Substitutions in an antibody Fv against a Gracilibacillus thioredoxin

The target is the thiol reductase thioredoxin from Gracilibacillus: MKLMLLKTKACPKCEVVYRFLSQMDVPFQVIDLVDQQEMAESYKVMSVPTTILLDNLNRELNRCIGVNPMELEEMVHIMKKGEESHV

The starting binder, with VH and VL each numbered sequentially: VH: EVQLVESGGSVVQPGRALRLSCAASGITSNYKQMYWVRQAPGKGLEWLGVISRLVGLIYYADSVKGRFTISRDNSKNTLYLQMNSLRIEDTAVYYCAKSLKDDEKDNNGMDVWGQGTTVTVSS VL: QSVLTQPRSVSGSPGQSVTISCTGTSSDVGEYILISWYQQHPGKAPKFMIYDVSKRASGVPDRFSGSKSGNTASLIISGLQAEDEADYYCSSVSLNNIPVFGGGTQLTVL

Predicted starting complex, target first:
């Protein structure tokens, strides 16, 4: 599973989500939509921050739009459980 | 369209237990969290607890931690509040509420509320 | 345990504007915490009005607006109407996943 944070640089809510995820002891990829504009179209991201959980086939399992600490925690939980349920 | 209906409120004596239900209808898989909130007569809103949709993470307000338990039955689209060791201070209207999931909007509040069910704790 | 402080009551005349404040600590209201507002008429359930500090919920008239400055969030109601007479609650979600409500403000339209 992959966890992606789609953000921009001048985004206070993006920094909140970044710091929250950084404290959760889980790997996540940061996508700057100014640098990689095609990612917004590919994942139909209408606003930042958007956090997306993908399976091993790059299919979207869930997303969090904006700041929702419990929704973010839930996606981290799924990711950690998937890593522990090896195979 | 999501509708929430609470039930199970009644008059009970202190020290007793009571279970409230919150039945959800409509597109029930389209939510982020469900909440229990109460309002004592003439008082403000008090958050009691929250459950997440996917894995069922649960948090409680300190005022009810250890006495109240949130559970759910996904086959019935129903949320429960088990209230043990009831006190006179637990007298209130009890609401369930839902934060809806929207693919375009970042709605982070309690979008949908039930009508409430009344619990009266008196001797 | 954090408590959001609202004025107990505010009043205004039809057509006027009023502001309802919601003040807390930086952990409850500050730069990074999201604020929502709820309207409650007597005997009714709360109604979702404003989210994310300043965004109106679906079907909410544009005379309702929200803002935040420092540790104070504000609900602004312009062009007051009789049906706006209600109780108003602010709410925030802390970074510890614990929602809080303000004490509520009774709006009277004279």
């Amino acid at each position: 599973m992959k966890l992606m944070l789609l953000k921009t640089k001048a985004c206070p809510k993006c920094e909140v989500v970044y710091r929250f995820l950084s404290q959760m002891d889980v790997p996540f990829q940061v996508i700057d939509l100014v640098d990689q504009q095609e990612m917004a179209e590919s994942y139909k991201v209408m606003s930042v921050p958007t956090t997306i959980l993908l399976d091993n086939l790059n299919r979207e399992l869930n997303r969090c739009i904006g700041v929702n600490p419990m929704e973010l925690e839930e996606m981290v939980h799924i990711m950690k459980k998937g890593e522990e349920s090896h195979v | 369209e999501v509708q929430l209906v609470e039930s199970g409120g009644s008059v009970v004596q202190p020290g007793r237990a009571l279970r409230l239900s919150c039945a959800a209808s409509g597109i029930t898989s389209n939510y982020k969290q469900m909440y229990w909130v109460r309002q004592a007569p003439g008082k403000g809103l008090e958050w009691l607890g929250v459950i997440s949709r996917l894995v069922g993470l649960i948090y409680y307000a300190d005022s009810v931690k250890g006495r109240f338990t949130i559970s759910r039955d996904n086959s019935k689209n129903t949320l429960y509040l088990q209230m043990n060791s009831l006190r006179i201070e637990d007298t209130a209207v009890y609401y369930c509420a839902k934060s809806l999931k929207d693919d375009e909007k970042d709605n982070n509040g309690m979008d949908v509320w039930g009508q409430g069910t009344t619990v009266t704790v008196s001797s | 345990q954090s408590v959001l402080t609202q004025p107990r009551s505010v009043s205004g005349s039809p057509g006027q504007s009023v502001t309802i404040s919601c003040t807390g600590t930086s952990s409850d209201v500050g730069e990074y915490i999201l604020i929502s507002w709820y309207q409650q008429h007597p005997g009714k359930a709360p109604k979702f009005m404003i989210y994310d500090v300043s965004k109106r919920a679906s079907g909410v008239p544009d005379r309702f607006s929200g803002s935040k400055s420092g540790n104070t969030a504000s609900l602004i109601i312009s062009g007051l109407q009789a049906e706006d007479e209600a109780d108003y609650y602010c709410s925030s979600v802390s970074l510890n996943n614990i929602p809080v409500f303000g004490g509520g403000t009774q709006l009277t339209v004279l």

All structures and binding effects described here are computed predictions, and none has been measured.

Does VH K32H + L54M + D103L make the starting design a weaker binder? VH Lys32 rests against target Glu71, and VH Asp103 grazes target Ile65. VH Leu54 packs against target Asn62, Glu74 and Ile78, and its backbone hydrogen-bonds to Glu74. Yes, the prediction is a far weaker binder. The mutant has no reliable pose, so its contacts cannot be read and no single substitution can be blamed. The starting design remains the incumbent, the best so far.

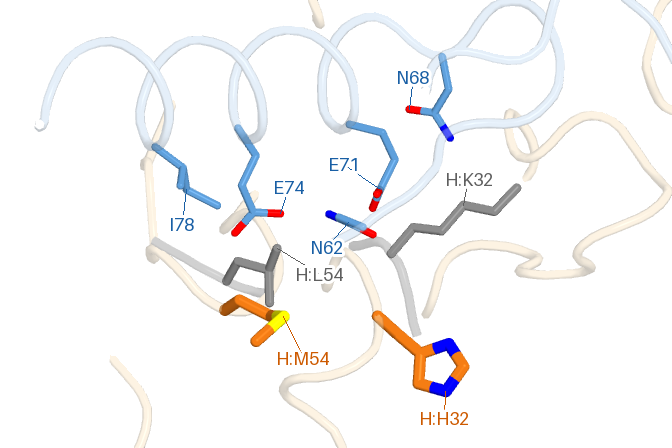
VH L54M and K32H near target Asn62, Glu71, Glu74 and Ile78, with old side chains gray, new ones orange and target residues blue. Dashes in these pictures mark polar contacts in a single prediction; a bond that most other predictions lack is treated as absent in the text.

Is VH D103V alone likely to hurt the interaction? VH Asp103, in CDR-H3, only brushes Ile65 on a target strand. Yes, it likely hurts a great deal, and the incumbent stays. Again no dependable pose emerges. So faint a contact does not explain the loss; perhaps the loop needs a polar residue here to hold its shape, which would also fit the leucine in the previous mutant.

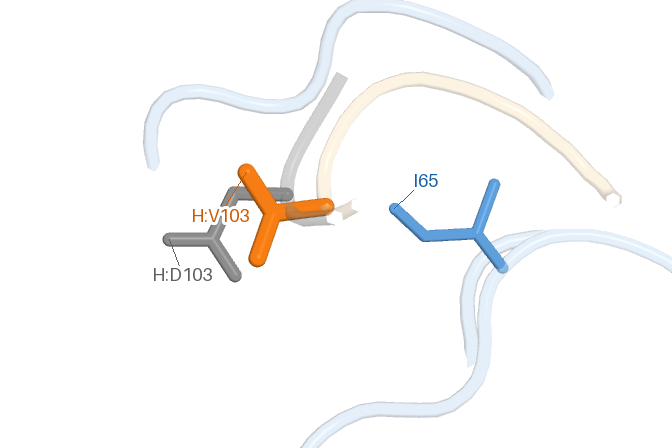
VH D103V beside target Ile65.

Does VH M34E damage binding? VH Met34, in CDR-H1, makes no lasting contact with the target. It doesn't; predicted binding improves, and this mutant becomes the incumbent. The glutamate makes no lasting contact either, so the gain is presumably indirect, possibly through the way the loop sits.

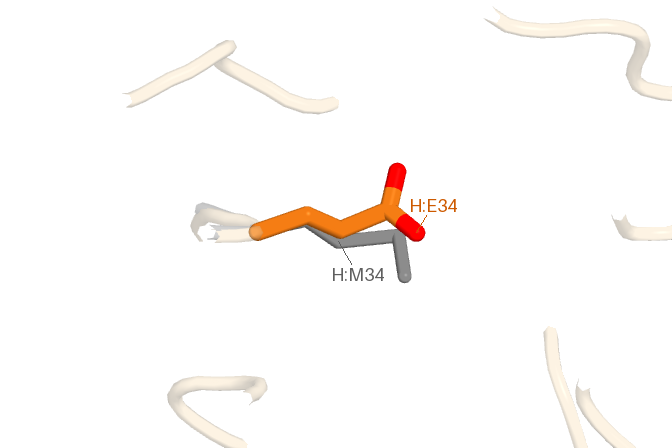
VH M34E, with no target residue close enough to draw.

Is VH L54P likely to be harmful? VH Leu54, in CDR-H2, lies against target Asn62, Glu74 and Ile78 and makes a backbone hydrogen bond to Glu74. Yes, likely very harmful, and the proline is dropped. No convincing pose is found. Proline lacks both leucine's reach and a backbone NH, so it may give up the packing and disturb the hydrogen bond at once.

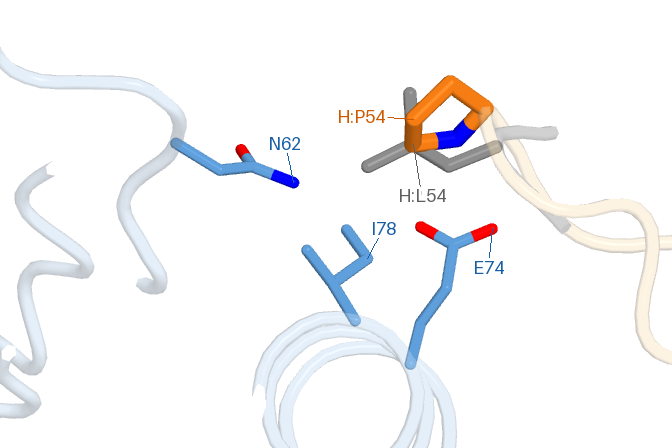
VH L54P with target Asn62, Glu74 and Ile78.

Might VH K105I + N108H + VL Y32N weaken the binder? VH Lys105 skims target Ile65, while VH Asn108 hydrogen-bonds to the target's Val67 backbone and to Asn68, against which it also packs. VL Tyr32 leans on target Pro12 and Val16. Yes, the modelled binder is much weaker, and the incumbent holds. The mutant cannot be placed with confidence. Histidine may be unable to reproduce asparagine's hydrogen bonds to the target loop, but the other substitutions could equally be responsible.

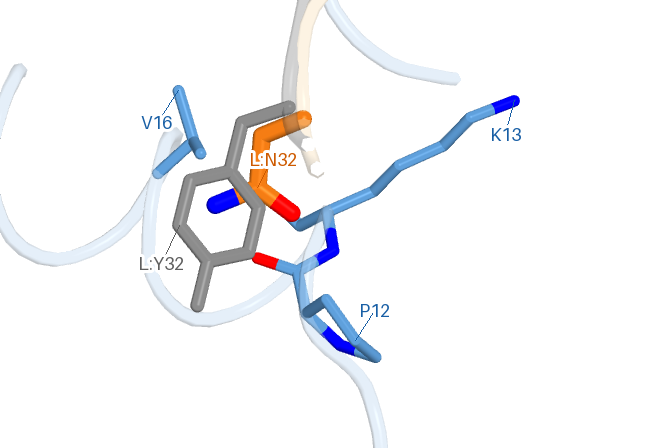
VL Y32N, laid onto the incumbent's pose, with target Pro12, Lys13 and Val16.

Would VH V55T + VL E31Q + Y32K hurt the interaction? VH Val55 packs on the target helix at Glu74, His77 and Ile78, with a backbone hydrogen bond to Glu74. VL Glu31 hardly reaches target Pro12, and VL Tyr32 contacts target Pro12 and Val16. Yes, it is expected to hurt badly, and none of it is kept. There is no trustworthy pose to inspect. A hydroxyl facing Ile78 or a lysine near target Lys13 could each be costly, though this mutant cannot separate them.

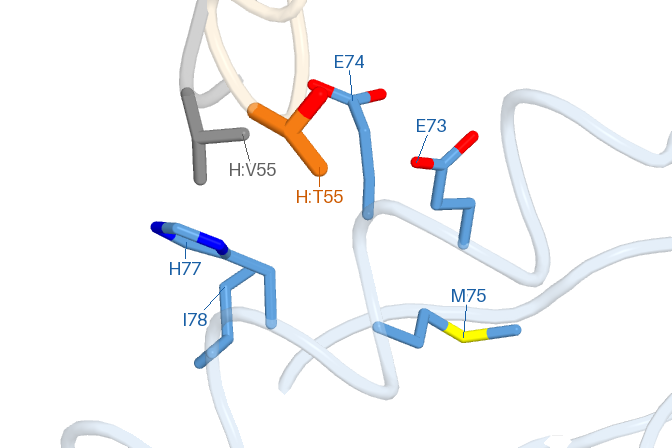
VH V55T, laid onto the incumbent's pose, with target Glu74, His77 and Ile78.

Does VL Y32F, which removes just the hydroxyl, damage binding? VL Tyr32, in CDR-L1, sits against target Pro12 and Val16. It doesn't; predicted binding is about level, and the incumbent stays. Phenylalanine keeps no steady hold on the target, which suggests that the tyrosine's packing contributes little. Losing that packing is therefore an unlikely explanation for the earlier mutants that changed this position.

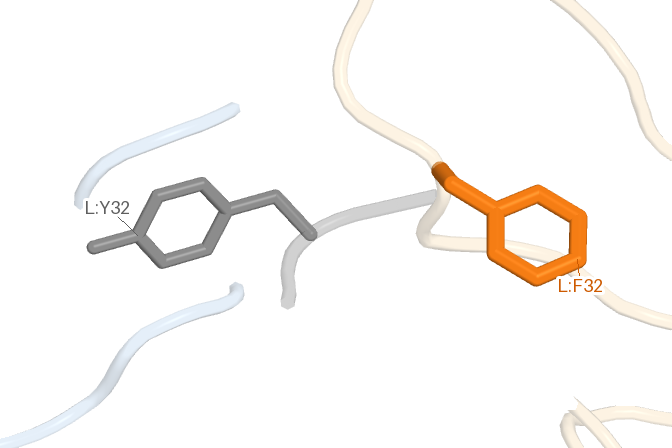
VL Y32F, with the old binder laid onto the new pose and no target residue near enough to draw.

Is VH L54G likely to be harmful? VH Leu54 offers its side chain to target Asn62, Glu74 and Ile78, and its backbone to Glu74. Yes, likely harmful by a wide margin, so leucine stays. Glycine preserves the backbone hydrogen bond but loses the packing. Together with the proline result, this suggests that the bond is not enough and that a hydrophobic side chain must fill the space between the target's strand and helix.

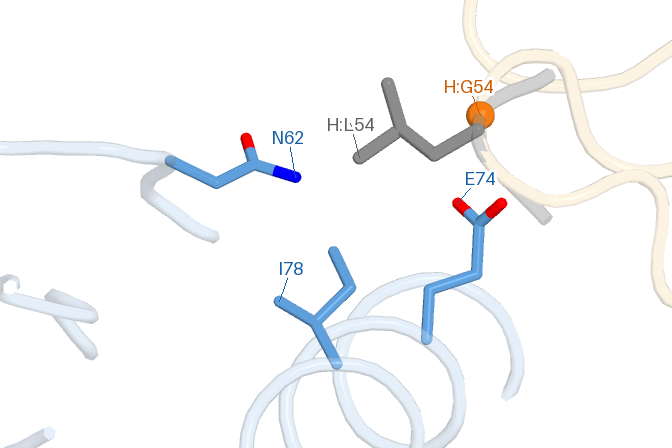
VH L54G with target Asn62, Glu74 and Ile78.

Does VL L34Y make for a weaker binder? VL Leu34, in CDR-L1, only just reaches target Lys13 and Val67. Not weaker, just about equivalent in the prediction, and the incumbent is unchanged. Tyrosine packs against both residues and hydrogen-bonds to the Val67 backbone. Elsewhere, VH Asp103 gains packing on target Arg63, while VH Tyr59 loses its packing on target Glu73. Gains and losses may cancel, so added contacts need not mean a better design.

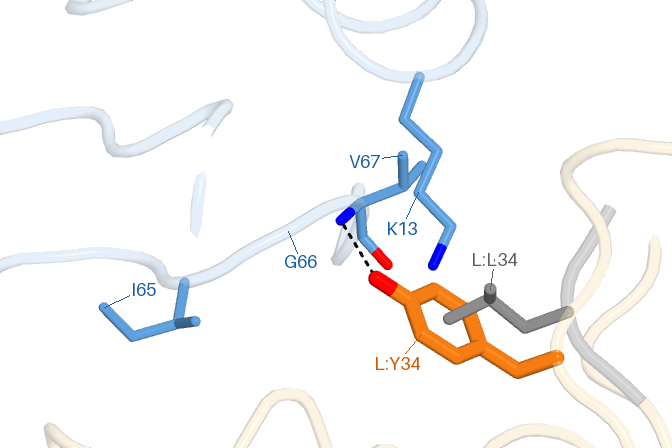
VL L34Y with target Lys13, Ile65, Gly66 and Val67.

Is VH S52D + VL Y32W + N97L likely to hurt the interaction? VH Ser52 packs on target Met70 and hydrogen-bonds to target Glu74, and VL Tyr32 meets target Pro12 and Val16. VL Asn97 lies against target Pro69 and Met70, hydrogen-bonding to the Met70 backbone and to Glu73. Yes, it likely hurts severely, and the mutant is set aside. Its pose is too uncertain to read. Aspartate would put a negative charge beside Glu74, and a leucine side chain cannot hydrogen-bond; both are plausible causes, but neither is tested alone.

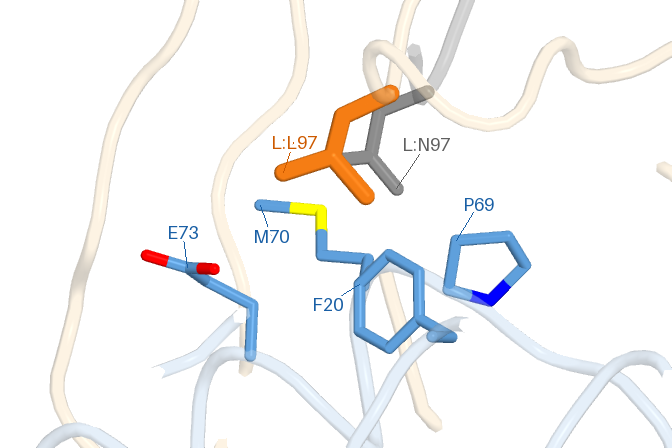
VL N97L with target Phe20, Pro69, Met70 and Glu73.

Does VL L34G damage binding? VL Leu34 has only glancing contact with target Lys13 and Val67. It doesn't; computed binding improves, and the glycine joins VH M34E in the incumbent. Glycine has no stable contact with the target, so contacts do not explain the gain. Simple crowding is doubtful, since the larger tyrosine was tolerated, but extra backbone freedom might help the loop settle.

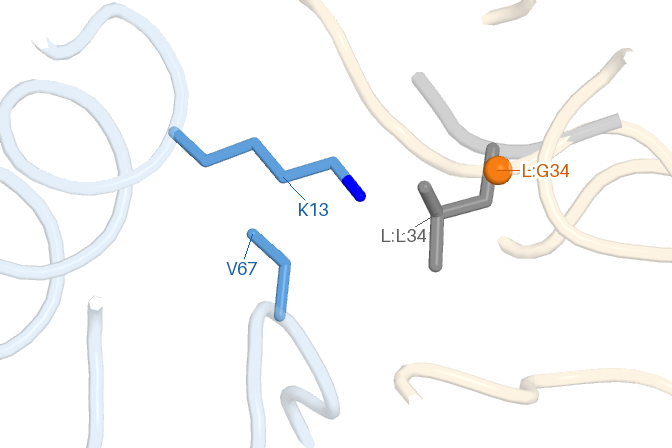
VL L34G with target Lys13 and Val67.

Is VL E31M likely to be harmful? In the present incumbent, VL Glu31 has no persistent contact with the target. No, likely neutral, and it is not adopted. Methionine does not engage the target either, so the charge at this CDR-L1 position seems to matter little.

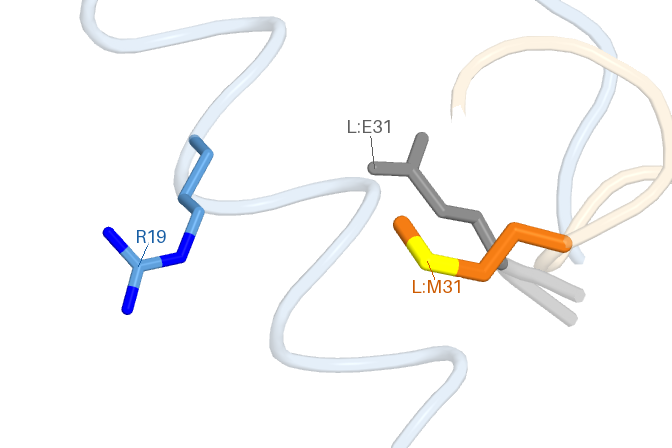
VL E31M with target Arg19.

Might VL N96S weaken the binder? VL Asn96, in CDR-L3, makes no regular contact with the target. Not weaker, just much the same as modelled, so asparagine remains. Serine also stays clear of the target. A close approach of like charges, VL Lys55 and target Lys13, disappears without evident benefit, which suggests that the repulsion is mild.

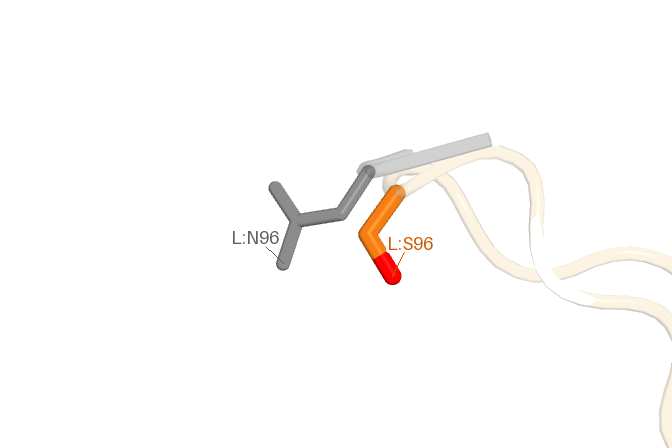
VL N96S, with no target residue within drawing range.

Would VH G56D + E104I + VL P99Y hurt the interaction? VH Gly56 grazes target Glu74, VH Glu104 brushes target Met46 and Ile65, and VL Pro99 has no steady contact. No, it should actually help according to the prediction, and all three enter the incumbent. VH Ile104 packs on target Met46, while VH Asp56 and VL Tyr99 make no lasting contact. Elsewhere, VH Arg53 gains a backbone hydrogen bond to target Glu74, VH Leu57 packs on target Met70 and VL Ile33 on target Pro69, though VH Lys32 loses a salt bridge to target Glu71. Isoleucine is a natural partner for a nonpolar methionine, but the credit belongs to the combination.

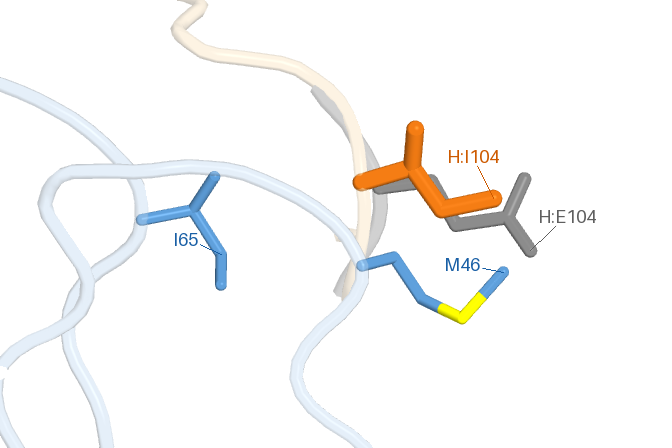
VH E104I with target Met46 and Ile65.

Does VH D102N damage binding? VH Asp102, in CDR-H3, lightly touches target Ile65. It doesn't; predicted binding is stable, and the incumbent stands. Asparagine makes the same faint contact, so with a similar polar shape in place the negative charge appears unnecessary.

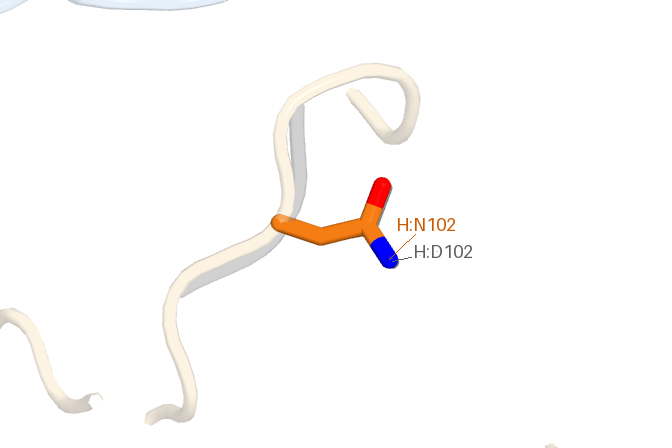
VH D102N, with no target residue close enough to show.

Is VH L57Q + I104Y + VL D52Y likely to be harmful? VH Leu57 packs against target Met70, Glu73 and Glu74, VH Ile104 against target Met46, and VL Asp52 forms a salt bridge with target Lys13. Yes, likely very harmful, and the incumbent is retained. VH Gln57 hydrogen-bonds to and packs on Glu73 but leaves Met70 and Glu74. VH Tyr104 still meets Met46, and VL Tyr52 replaces the salt bridge with a hydrogen bond and packing on Lys13. VH Val55 and Asp106 lose hydrogen bonds to target Glu74 and Val67 respectively, although VH Asp106 gains packing on target Ile65 and VL Tyr32 on target Pro12 and Val16. The lost charge pair and thinner helix packing probably outweigh the gains, but their shares are unknown.

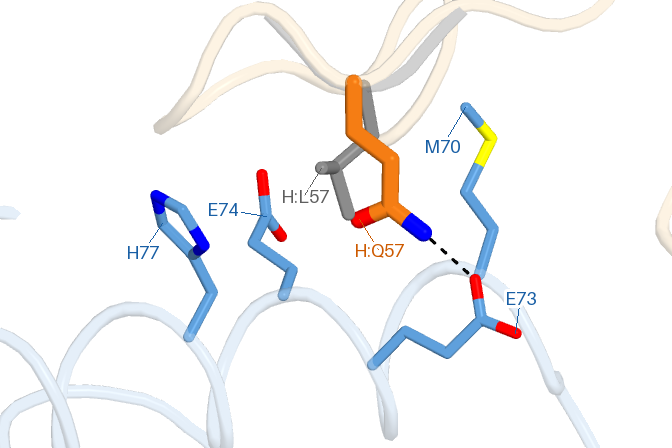
VH L57Q with target Met70, Glu73, Glu74 and His77.

The best design carries VH M34E + G56D + E104I + VL L34G + P99Y. It has a confidently modelled interface and is predicted to bind far better than the start.

Its sequence is: VH: EVQLVESGGSVVQPGRALRLSCAASGITSNYKQEYWVRQAPGKGLEWLGVISRLVDLIYYADSVKGRFTISRDNSKNTLYLQMNSLRIEDTAVYYCAKSLKDDIKDNNGMDVWGQGTTVTVSS VL: QSVLTQPRSVSGSPGQSVTISCTGTSSDVGEYIGISWYQQHPGKAPKFMIYDVSKRASGVPDRFSGSKSGNTASLIISGLQAEDEADYYCSSVSLNNIYVFGGGTQLTVL

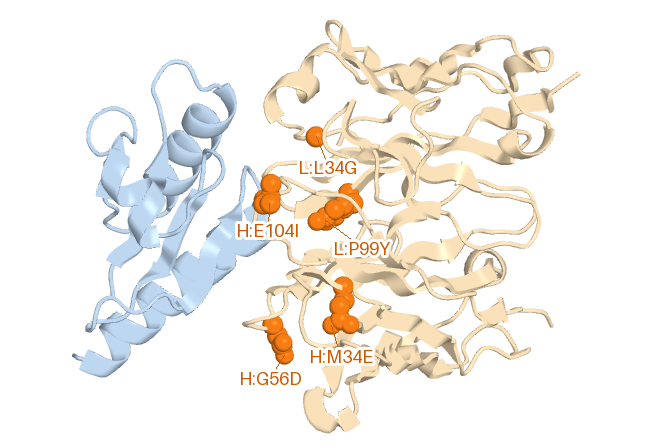
The final complex, with the target pale blue, the binder pale orange and the side chains that differ from the start as orange spheres.

The predictions favor a binder that covers the target's helical stretch from Pro69 to Ile78 with hydrophobic side chains and well-placed hydrogen bonds. The clearest case is VH Leu54, where both glycine and proline are predicted to cost heavily. VH Val55 and Leu57 extend that packing, the VH backbone at 53 to 55 and VH Ser52 bond to target Glu74, and VH Tyr59 and VL Asn97 bond to target Glu73. Beyond that helix surface, VH Gln33 and Asn108 supply amides to the target's Val67–Asn68 loop, and VH Ile104 gives target Met46 a nonpolar partner. Opposite charges complete the fit, with VH Lys101 at target Glu71, and VH Asp106 and VL Asp52 at target Lys13. Apart from VH Leu54, these preferences rest on modelled contacts or combined substitutions.

The predictions argue against stripping the side chain at VH 54, against valine at VH 103 despite that position's faint contact, and against replacing several well-connected residues together. They tolerate the single substitutions tried at VL 31, 32 and 96 and VH 102. They also favor glutamate at VH 34 and glycine at VL 34, neither of which steadily touches the target, so the residues supporting the loops deserve attention too.